# Designing an antibody Fv against a DUF4248 domain-containing protein

Target, a DUF4248 domain-containing protein from Bacteroidota: MKRLEMTPKDVVQITAKSERYGREQIKKIKLHYKKQPHQILTIEEYCQYSGLDYQNILIFLNAHR

Starting heavy and light chains, each numbered sequentially: VH: QVQLVQSGSELKKPGASVRISCKASGYTFTSYPINWVRQAPGQGLEWMGWIIALDGEPTYAQAFTGRFVFSLDTSVNTAYLQINSLEAGDTAVYYCARGTRLRILSLAYWGQGTLVTVSS VL: QSALTQPPSASGSPGQSVTISCTGTSSNIGDFDIVSWYQQHPGSAPKLIIYEVSKRPSGVPDRFSGSKSGNTASLTVSGLQAEDEADYYCSSLDSNTLFVFGGGTKLTVL

Here is the predicted structure of the unmutated complex.
Amino acid sequence: MKRLEMTPKDVVQITAKSERYGREQIKKIKLHYKKQPHQILTIEEYCQYSGLDYQNILIFLNAHR
Amino acid sequence: QVQLVQSGSELKKPGASVRISCKASGYTFTSYPINWVRQAPGQGLEWMGWIIALDGEPTYAQAFTGRFVFSLDTSVNTAYLQINSLEAGDTAVYYCARGTRLRILSLAYWGQGTLVTVSS
Amino acid sequence: QSALTQPPSASGSPGQSVTISCTGTSSNIGDFDIVSWYQQHPGSAPKLIIYEVSKRPSGVPDRFSGSKSGNTASLTVSGLQAEDEADYYCSSLDSNTLFVFGGGTKLTVL
């Protein structure tokens, strides 16, 4: 299944930081994109904000199934 | 105990092909990617890419997207690296390696290496 | 050239401390705490000695320590012993290339 949502656990997998850090990063980036509370942050949006290559990050996250 | 055991050294002529094997034991083979790493004589380590053992999907580093082919045989817990159209610059030791459960790129387990020598 | 820059050599006397640097960019060391260090003796496969910046695998002596600041990771070998003479490589997740090794540092024990 292709992934869409960037979760706090996904942030932990790519940064090795805490789940709390992951939740705060996702919250910060959602605010940057002016998202409503019920809307998700996509992996692509996370990568765009963070200056990361979307395809490589997706490949990396999928390797941790 | 996790082990990765590679096939023996190879002496080849330019233009030939070679296939290196990496037999895994001591863990569930399909649960971890197998990484391939090259080290030319007197040089540093160079990540070539990995193959997902569960579905056989390879990912190659940019420099290795042509003549290098990763594959698996899950029935014998073995990963393979095939190098086609060998060139003198392919002379190197080739390692297979596996990461930890949480960090697939922290390469905790290594094969012993396979020397491939390409000489006319 | 590697995207992670290490000094080509380092040296120290027995009992002293040596620090080996590994400098990258925000796309690797800066953004990720997925930094590893490997020790390689001549004729042998690399051995993982540090992962996640500062963690040691079981069996690695505590005289090996790791840290990072900004885009630079550091490996410190304290209480230097003759057996520590080896090549040392850093590595990191890299958003542009997935994975990158540093160019390596030859540590000499004088």
């Amino acid at each position: 299944m292709k992934r869409l949502e960037m979760t706090p656990k996904d942030v932990v997998q790519i940064t090795a930081k805490s789940e709390r850090y992951g939740r705060e990063q996702i919250k910060k980036i959602k605010l940057h994109y002016k998202k409503q509370p019920h809307q998700i942050l996509t992996i692509e949006e996370y990568c765009q904000y963070s200056g990361l290559d979307y395809q490589n990050i997706l490949i990396f996250l999928n390797a941790h199934r | 105990q996790v082990q990765l055991v590679q096939s023996g050294s190879e002496l080849k002529k330019p233009g030939a092909s070679v296939r290196i094997s990496c037999k895994a034991s001591g863990y569930t083979f399909t649960s971890y990617p197998i990484n391939w790493v090259r080290q030319a004589p007197g040089q540093g380590l160079e990540w070539m890419g990995w193959i997902i053992a569960l579905d056989g999907e390879p990912t190659y580093a940019q420099a290795f997207t042509g003549r290098f082919v990763f594959s698996l045989d899950t029935s014998v817990n073995t990963a393979y690296l095939q190098i086609n159209s060998l060139e003198a610059g392919d002379t190197a030791v080739y390692y297979c390696a596996r990461g930890t459960r949480l960090r697939i790129l922290s390469l905790a387990y290594w094969g012993q290496g396979t020397l491939v020598t390409v000489s006319s | 050239q590697s995207a992670l820059t290490q000094p080509p050599s380092a040296s120290g006397s027995p009992g002293q401390s040596v620090t080996i640097s590994c400098t990258g960019t925000s796309s690797n060391i800066g953004d990720f705490d997925i930094v590893s260090w490997y020790q390689q003796h001549p004729g042998s496969a690399p051995k993982l000695i540090i992962y996640e910046v500062s963690k040691r695998p079981s069996g690695v002596p505590d005289r090996f320590s790791g840290s990072k600041s900004g885009n630079t990771a550091s490996l410190t070998v304290s209480g230097l012993q003759a057996e520590d003479e080896a090549d040392y490589y850093c590595s990191s997740l890299d958003s542009n290339t997935l994975f990158v090794f540093g160019g390596g540092t030859k540590l000499t024990v004088l």

Every structure and binding outcome here comes from computation rather than experiment.

Round 1. The complex with light L98→A is likely looser than with the starting design, our first working design. L98, in CDR-L3, rests against N56 on a target helix, and with alanine the model finds no reliable binding mode. A methyl group is probably too short to supply that contact. Leucine stays.

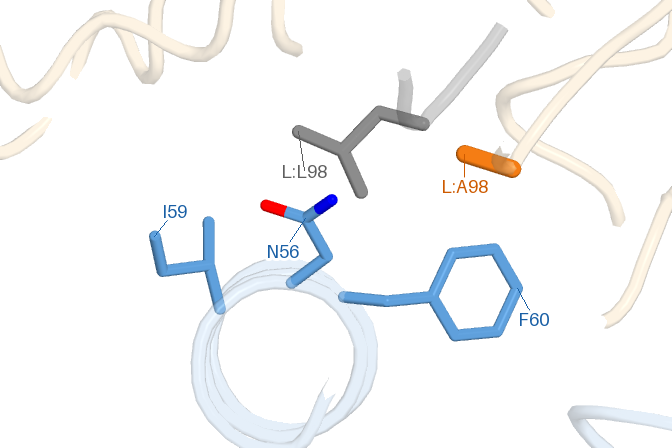
Light L98→A beside target N56, I59 and F60, with the old side chain in gray, the new one in orange and target residues in blue. In every panel, a dashed line is a polar contact in that particular model; the text goes by what most predictions agree on, which may be fewer bonds.

Round 2. With heavy D55→L, the modelled complex seems more loosely bound. This CDR-H2 aspartate forms a salt bridge with target R65, and the variant cannot be placed with confidence. Leucine is similar in size but uncharged, so the lost ion pair is the likely cost. Aspartate stays.

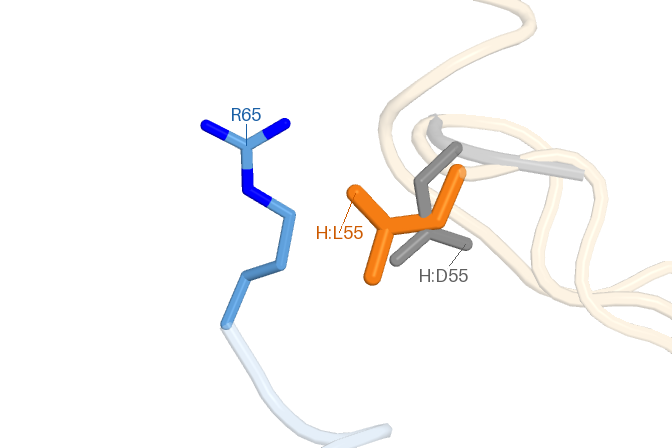
Heavy D55→L next to target R65.

Round 3. If light D33→L is tested, it is predicted to come out behind the working design. D33, in CDR-L1, makes a backbone-to-backbone hydrogen bond with target T15, lies against A16 and K17, and forms a salt bridge with K17. The variant's pose is uncertain. Leucine can still offer backbone bonding but cannot pair with lysine, which suggests that the charge matters. D33 is retained.

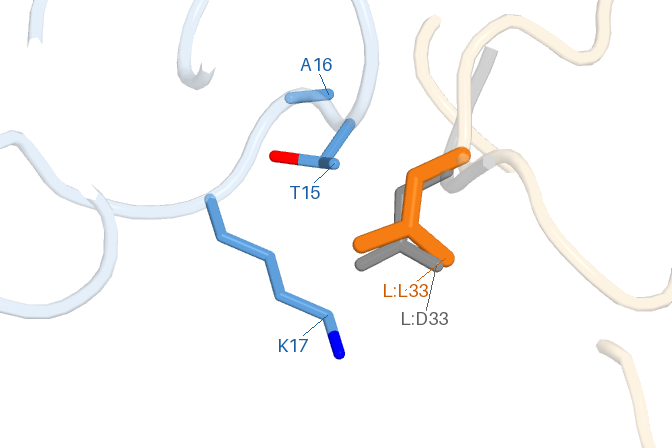
Light D33→L with target T15, A16 and K17.

Round 4. Heavy P33→S modifies CDR-H1, and predicted affinity rises. Both residues only graze target A63, so the direct contact does not explain the gain. Elsewhere, heavy I104 trades its contact with A63 for a backbone hydrogen bond to target H64, and light I34 reaches target F60. Removing proline's constraint may let the neighboring loops settle differently. S33 joins the working design.

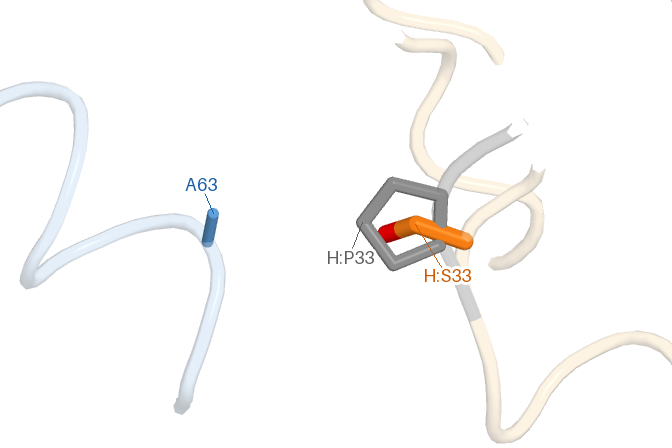
Heavy P33→S near target A63.

Round 5. Heavy L105→F leaves the Fv a much weaker binder in the prediction. L105, in CDR-H3, sits against target F60, and phenylalanine yields no dependable pose. Two aromatic rings can pair well, but this space probably suits the smaller, branched leucine, which is kept.

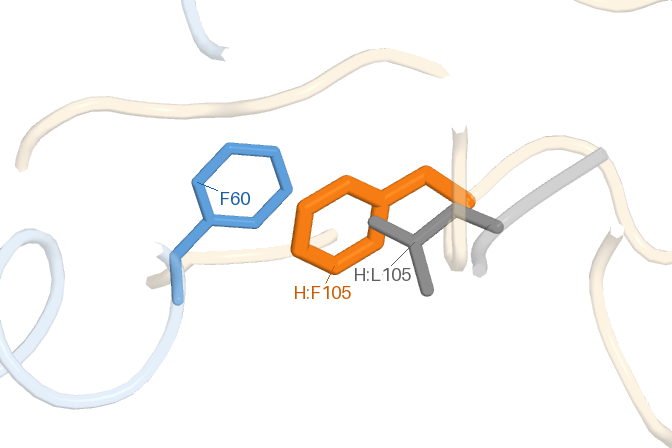
Heavy L105→F beside target F60.

Round 6. The complex bearing heavy L102→R is likely looser than the working design's. This CDR-H3 residue hydrogen-bonds to target Q13 through its backbone, and the arginine variant has no well-defined placement. Arginine has the same backbone groups, so the contact does not explain the loss. Extra positive charge between heavy R101 and R103 may disturb the loop. Leucine remains.

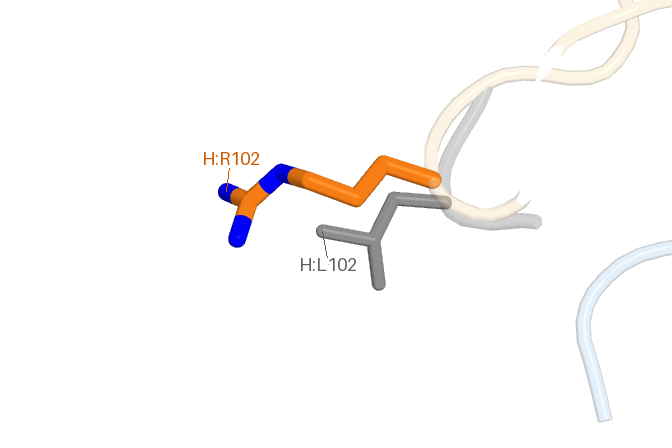
Close-up of heavy L102→R, with no target residue near enough to draw.

Round 7. With light D31→F, the predicted complex seems far more tightly bound. In CDR-L1, aspartate only brushes target T15, S50 and L52, whereas phenylalanine fits against all of them. Light F32 also gains contact with target I57, and light S95 adds a hydrogen bond to the backbone of target D53. The ring plausibly covers an uncharged patch that a short carboxylate serves poorly. F31 is carried forward.

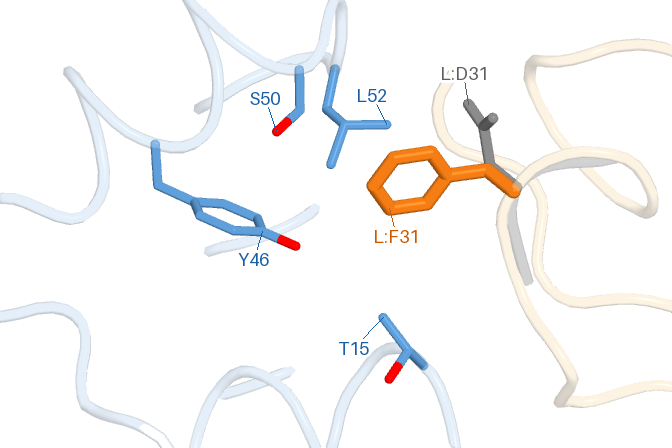
Light D31→F among target T15, Y46, S50 and L52.

Round 8. If light D33→Q is tested, it is expected to fall far behind the working design. Aspartate still holds target T15, A16 and K17, while the glutamine variant cannot be docked reliably. Glutamine is polar, but longer and neutral. Together with round 3, this suggests that pairing with K17 calls for negative charge, and that polarity is not enough. D33 stays.

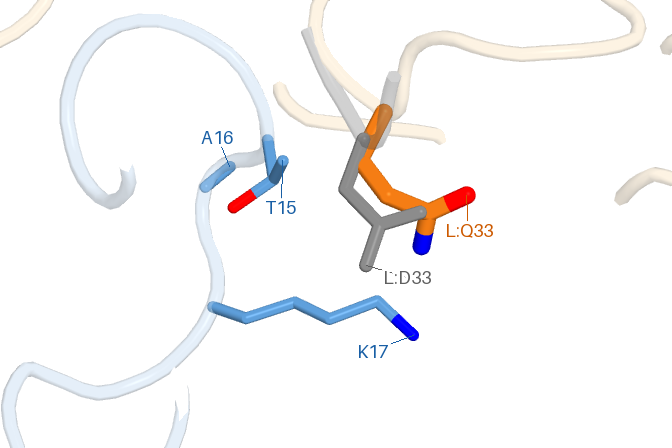
Light D33→Q with target T15, A16 and K17.

Round 9. Light I34→K alters CDR-L1, and predicted affinity holds about steady. Isoleucine contacts target I14 and F60. Lysine gives up F60, lies along I14, T15 and A16, and hydrogen-bonds to the backbone of target Q13. Meanwhile, heavy R103 loses its hydrogen bond to the target V12 backbone and its contact with A16. The gains and losses appear to cancel, and the working design keeps I34.

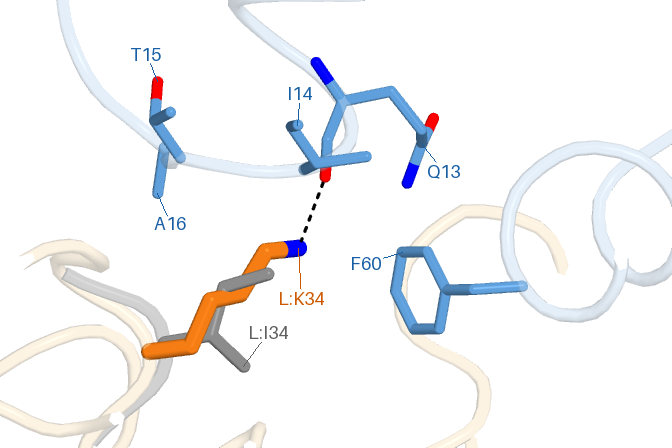
Light I34→K with target Q13, I14, T15, A16 and F60.

Round 10. Heavy I104→P leaves the Fv a weaker predicted binder. In CDR-H3, isoleucine lies against target F60 and H64 and makes a backbone hydrogen bond to H64. Proline, which has a compact ring and no backbone NH, keeps only the side-chain contact with H64. New hydrogen bonds, from the heavy L102 backbone to H64 and from heavy R103 to the target Q13 backbone, apparently do not compensate. Isoleucine is retained.

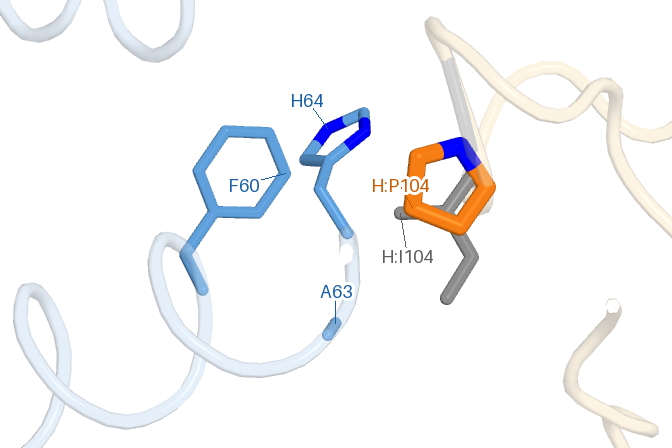
Heavy I104→P near target F60, A63 and H64.

Round 11. The complex with heavy L54→Y is likely no tighter or looser than the working design's. This CDR-H2 leucine has no persistent contact with the target, and tyrosine just skims target R65. An aromatic ring can stack with arginine, but so glancing an encounter seems to add nothing. L54 stays.

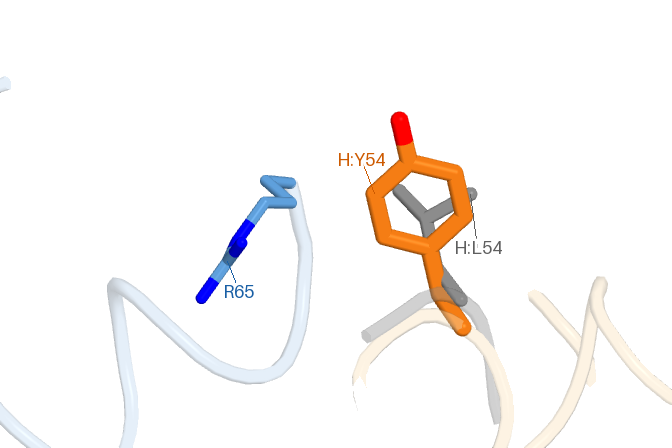
Heavy L54→Y near target R65.

Round 12. With light F31→S, the modelled complex seems far more loosely bound. Where the ring covers target T15, S50 and L52, serine only grazes T15 and L52. Light F32, D33 and I34 also lose their side-chain contacts with target T15, A16 and F60, respectively. Serine is uncharged, so the gain in round 7 probably reflects the ring's bulk more than the removal of a charge. F31 remains.

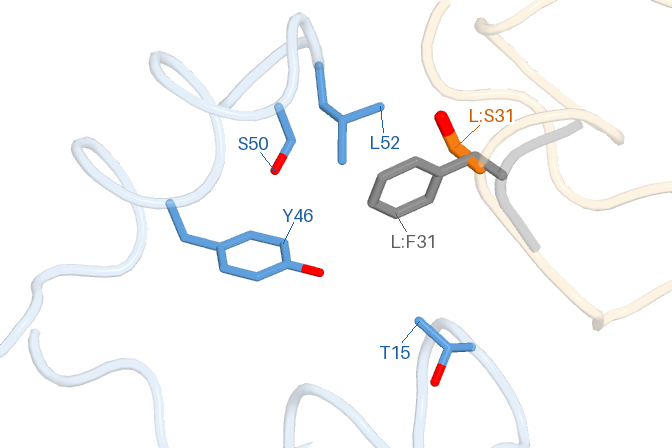
Light F31→S among target T15, Y46, S50 and L52.

Round 13. If heavy E57→M/L102→D is tested, it is predicted to come out roughly level with the working design. Position 57, in CDR-H2, has no lasting target contact with either residue, and D102 preserves the backbone hydrogen bond to target Q13. Position 102 thus seems not to require a hydrophobic side chain, despite its poor result with arginine, although the paired substitutions could mask each other. Neither is adopted.

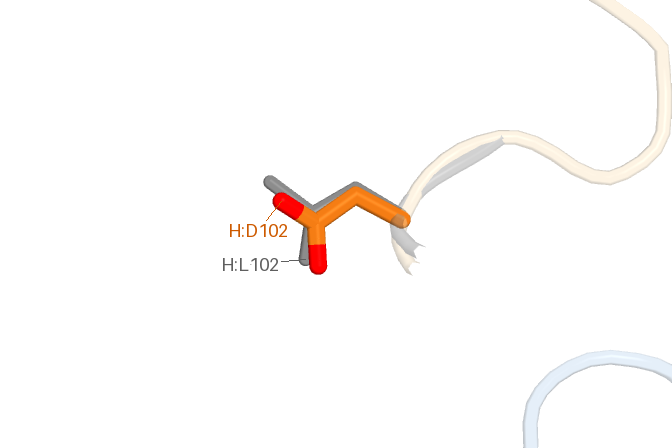
Close-up of heavy L102→D, with no target residue within drawing range.

Round 14. Heavy R103→H changes CDR-H3, and computed affinity stays about the same. Arginine hydrogen-bonds to the target V12 backbone and rests against A16, while histidine only brushes V12, Q13, A16 and H64. Heavy L102 gains a backbone hydrogen bond to target H64. Either that offsets the loss or arginine's contacts contribute little. R103 is kept.

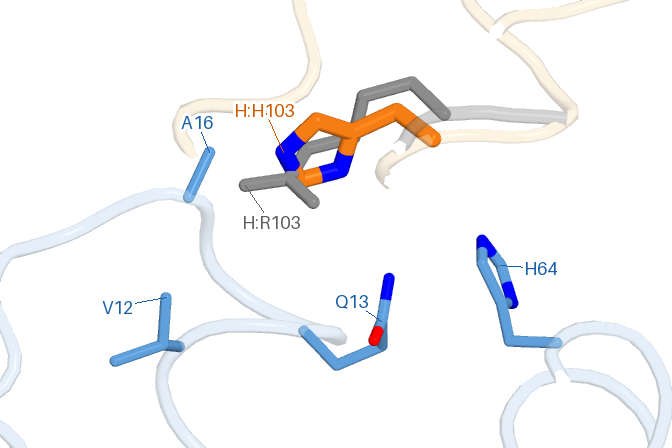
Heavy R103→H with target V12, Q13, A16 and H64.

Round 15. Heavy R103→G/light F32→Y is predicted to leave the Fv a much weaker binder. R103 reaches target V12 and A16, and F32, in CDR-L1, nestles among target I14, T15, L52 and I57. The variant has no trustworthy pose. Glycine could make CDR-H3 too flexible, or tyrosine could push a hydroxyl into a largely nonpolar site, but the effects cannot be separated. Both substitutions are dropped.

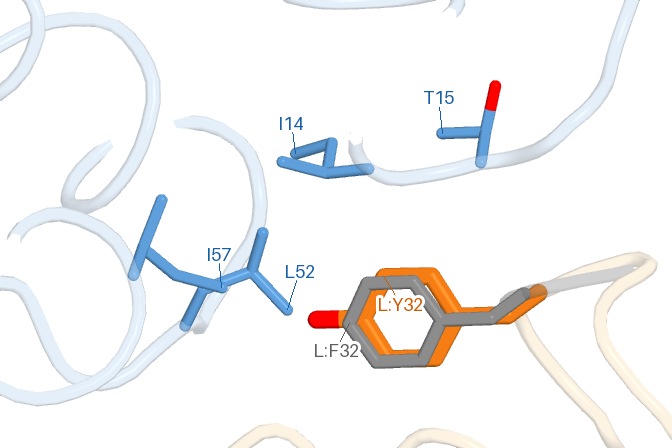
Light F32→Y, laid onto the earlier design's pose, with target I14, T15, L52 and I57.

Round 16. The complex bearing light I34→K/S95→T is likely tighter than the working design's. K34 again gives up target F60, lies along I14, T15 and A16, and bonds to the Q13 backbone. In CDR-L3, T95 keeps serine's contact with target L52 and its hydrogen bonds to D53 and N56. Heavy R103 releases target V12 and A16, and light F32 loses L52. Since K34 alone makes no difference in round 9, threonine appears to tip the balance, at least alongside lysine. Its contacts do not show why, though the added methyl may improve the fit. Both substitutions enter the working design.

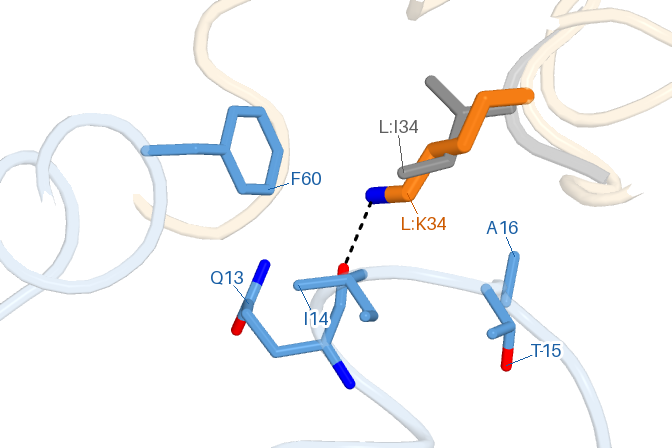
Light I34→K with target Q13, I14, T15, A16 and F60.

Round 17. With light F32→I/L93→F, the predicted complex seems far more loosely bound. F32 contacts target I14, T15 and I57, and L93, in CDR-L3, meets target F60. The model cannot settle on a pose for the variant. Both positions stay hydrophobic, so shape is the probable issue: isoleucine may underfill one site, or phenylalanine may crowd the other. Neither substitution is kept.

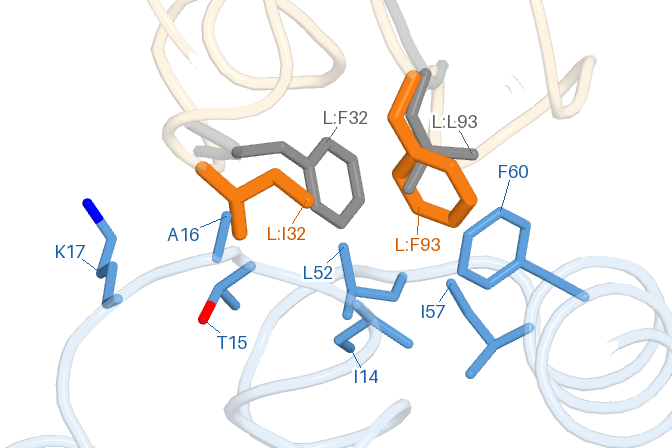
Light F32→I/L93→F, laid onto the earlier design's pose, with target I14, T15, A16, K17, L52, I57 and F60.

Round 18. If heavy L54→Y is tested on the present working design, it is expected to come out about level with it. As in round 11, leucine makes no sustained contact and tyrosine only grazes target R65, so this position seems peripheral in both backgrounds. Leucine stays.

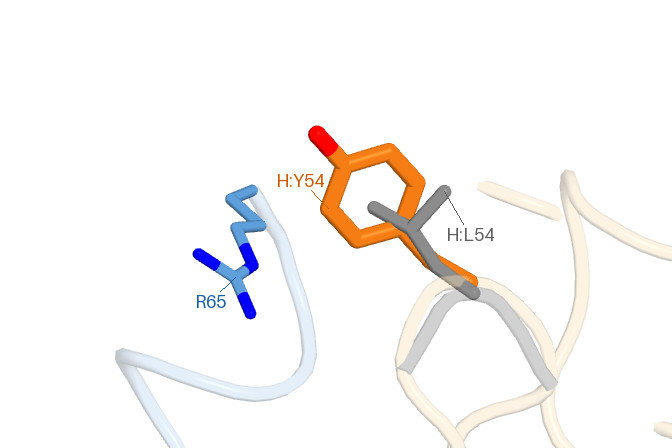
Heavy L54→Y beside target R65.

The best design is the one from round 16, which carries heavy P33→S and light D31→F/I34→K/S95→T. It is predicted to bind far better than the starting design, with a confidently modelled interface.

Final heavy and light chains: VH: QVQLVQSGSELKKPGASVRISCKASGYTFTSYSINWVRQAPGQGLEWMGWIIALDGEPTYAQAFTGRFVFSLDTSVNTAYLQINSLEAGDTAVYYCARGTRLRILSLAYWGQGTLVTVSS VL: QSALTQPPSASGSPGQSVTISCTGTSSNIGFFDKVSWYQQHPGSAPKLIIYEVSKRPSGVPDRFSGSKSGNTASLTVSGLQAEDEADYYCSSLDTNTLFVFGGGTKLTVL

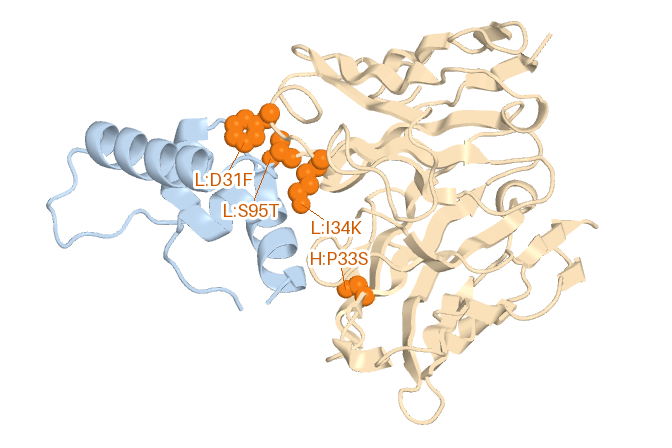
The final complex, with the target in pale blue, the binder in pale orange and the side chains that differ from the start as orange spheres.

What does this target want from a binder? The predictions favor a large hydrophobic ring at light 31, covering target T15, S50 and L52, with light F32 alongside against target I14 and I57. Around target F60, A63 and H64, they favor keeping the aliphatic heavy I104, heavy L105 and light L93, next to heavy W50 and I52, which are never varied. Light L98 supplies a side chain long enough to reach target N56.

The favored polar anchors are aspartates, light D33 facing target K17 and heavy D55 facing target R65. Serine is preferred to proline at heavy 33, and light K34 helps only in combination with light T95. Heavy 54 and 57 appear to contribute little, and heavy 103 tolerates histidine.

The predictions argue against neutralizing either aspartate, shrinking light 31 or 98, and introducing arginine at heavy 102, proline at heavy 104 or phenylalanine at heavy 105. Changes to light F32 and L93 also call for caution, though they are examined only in paired substitutions.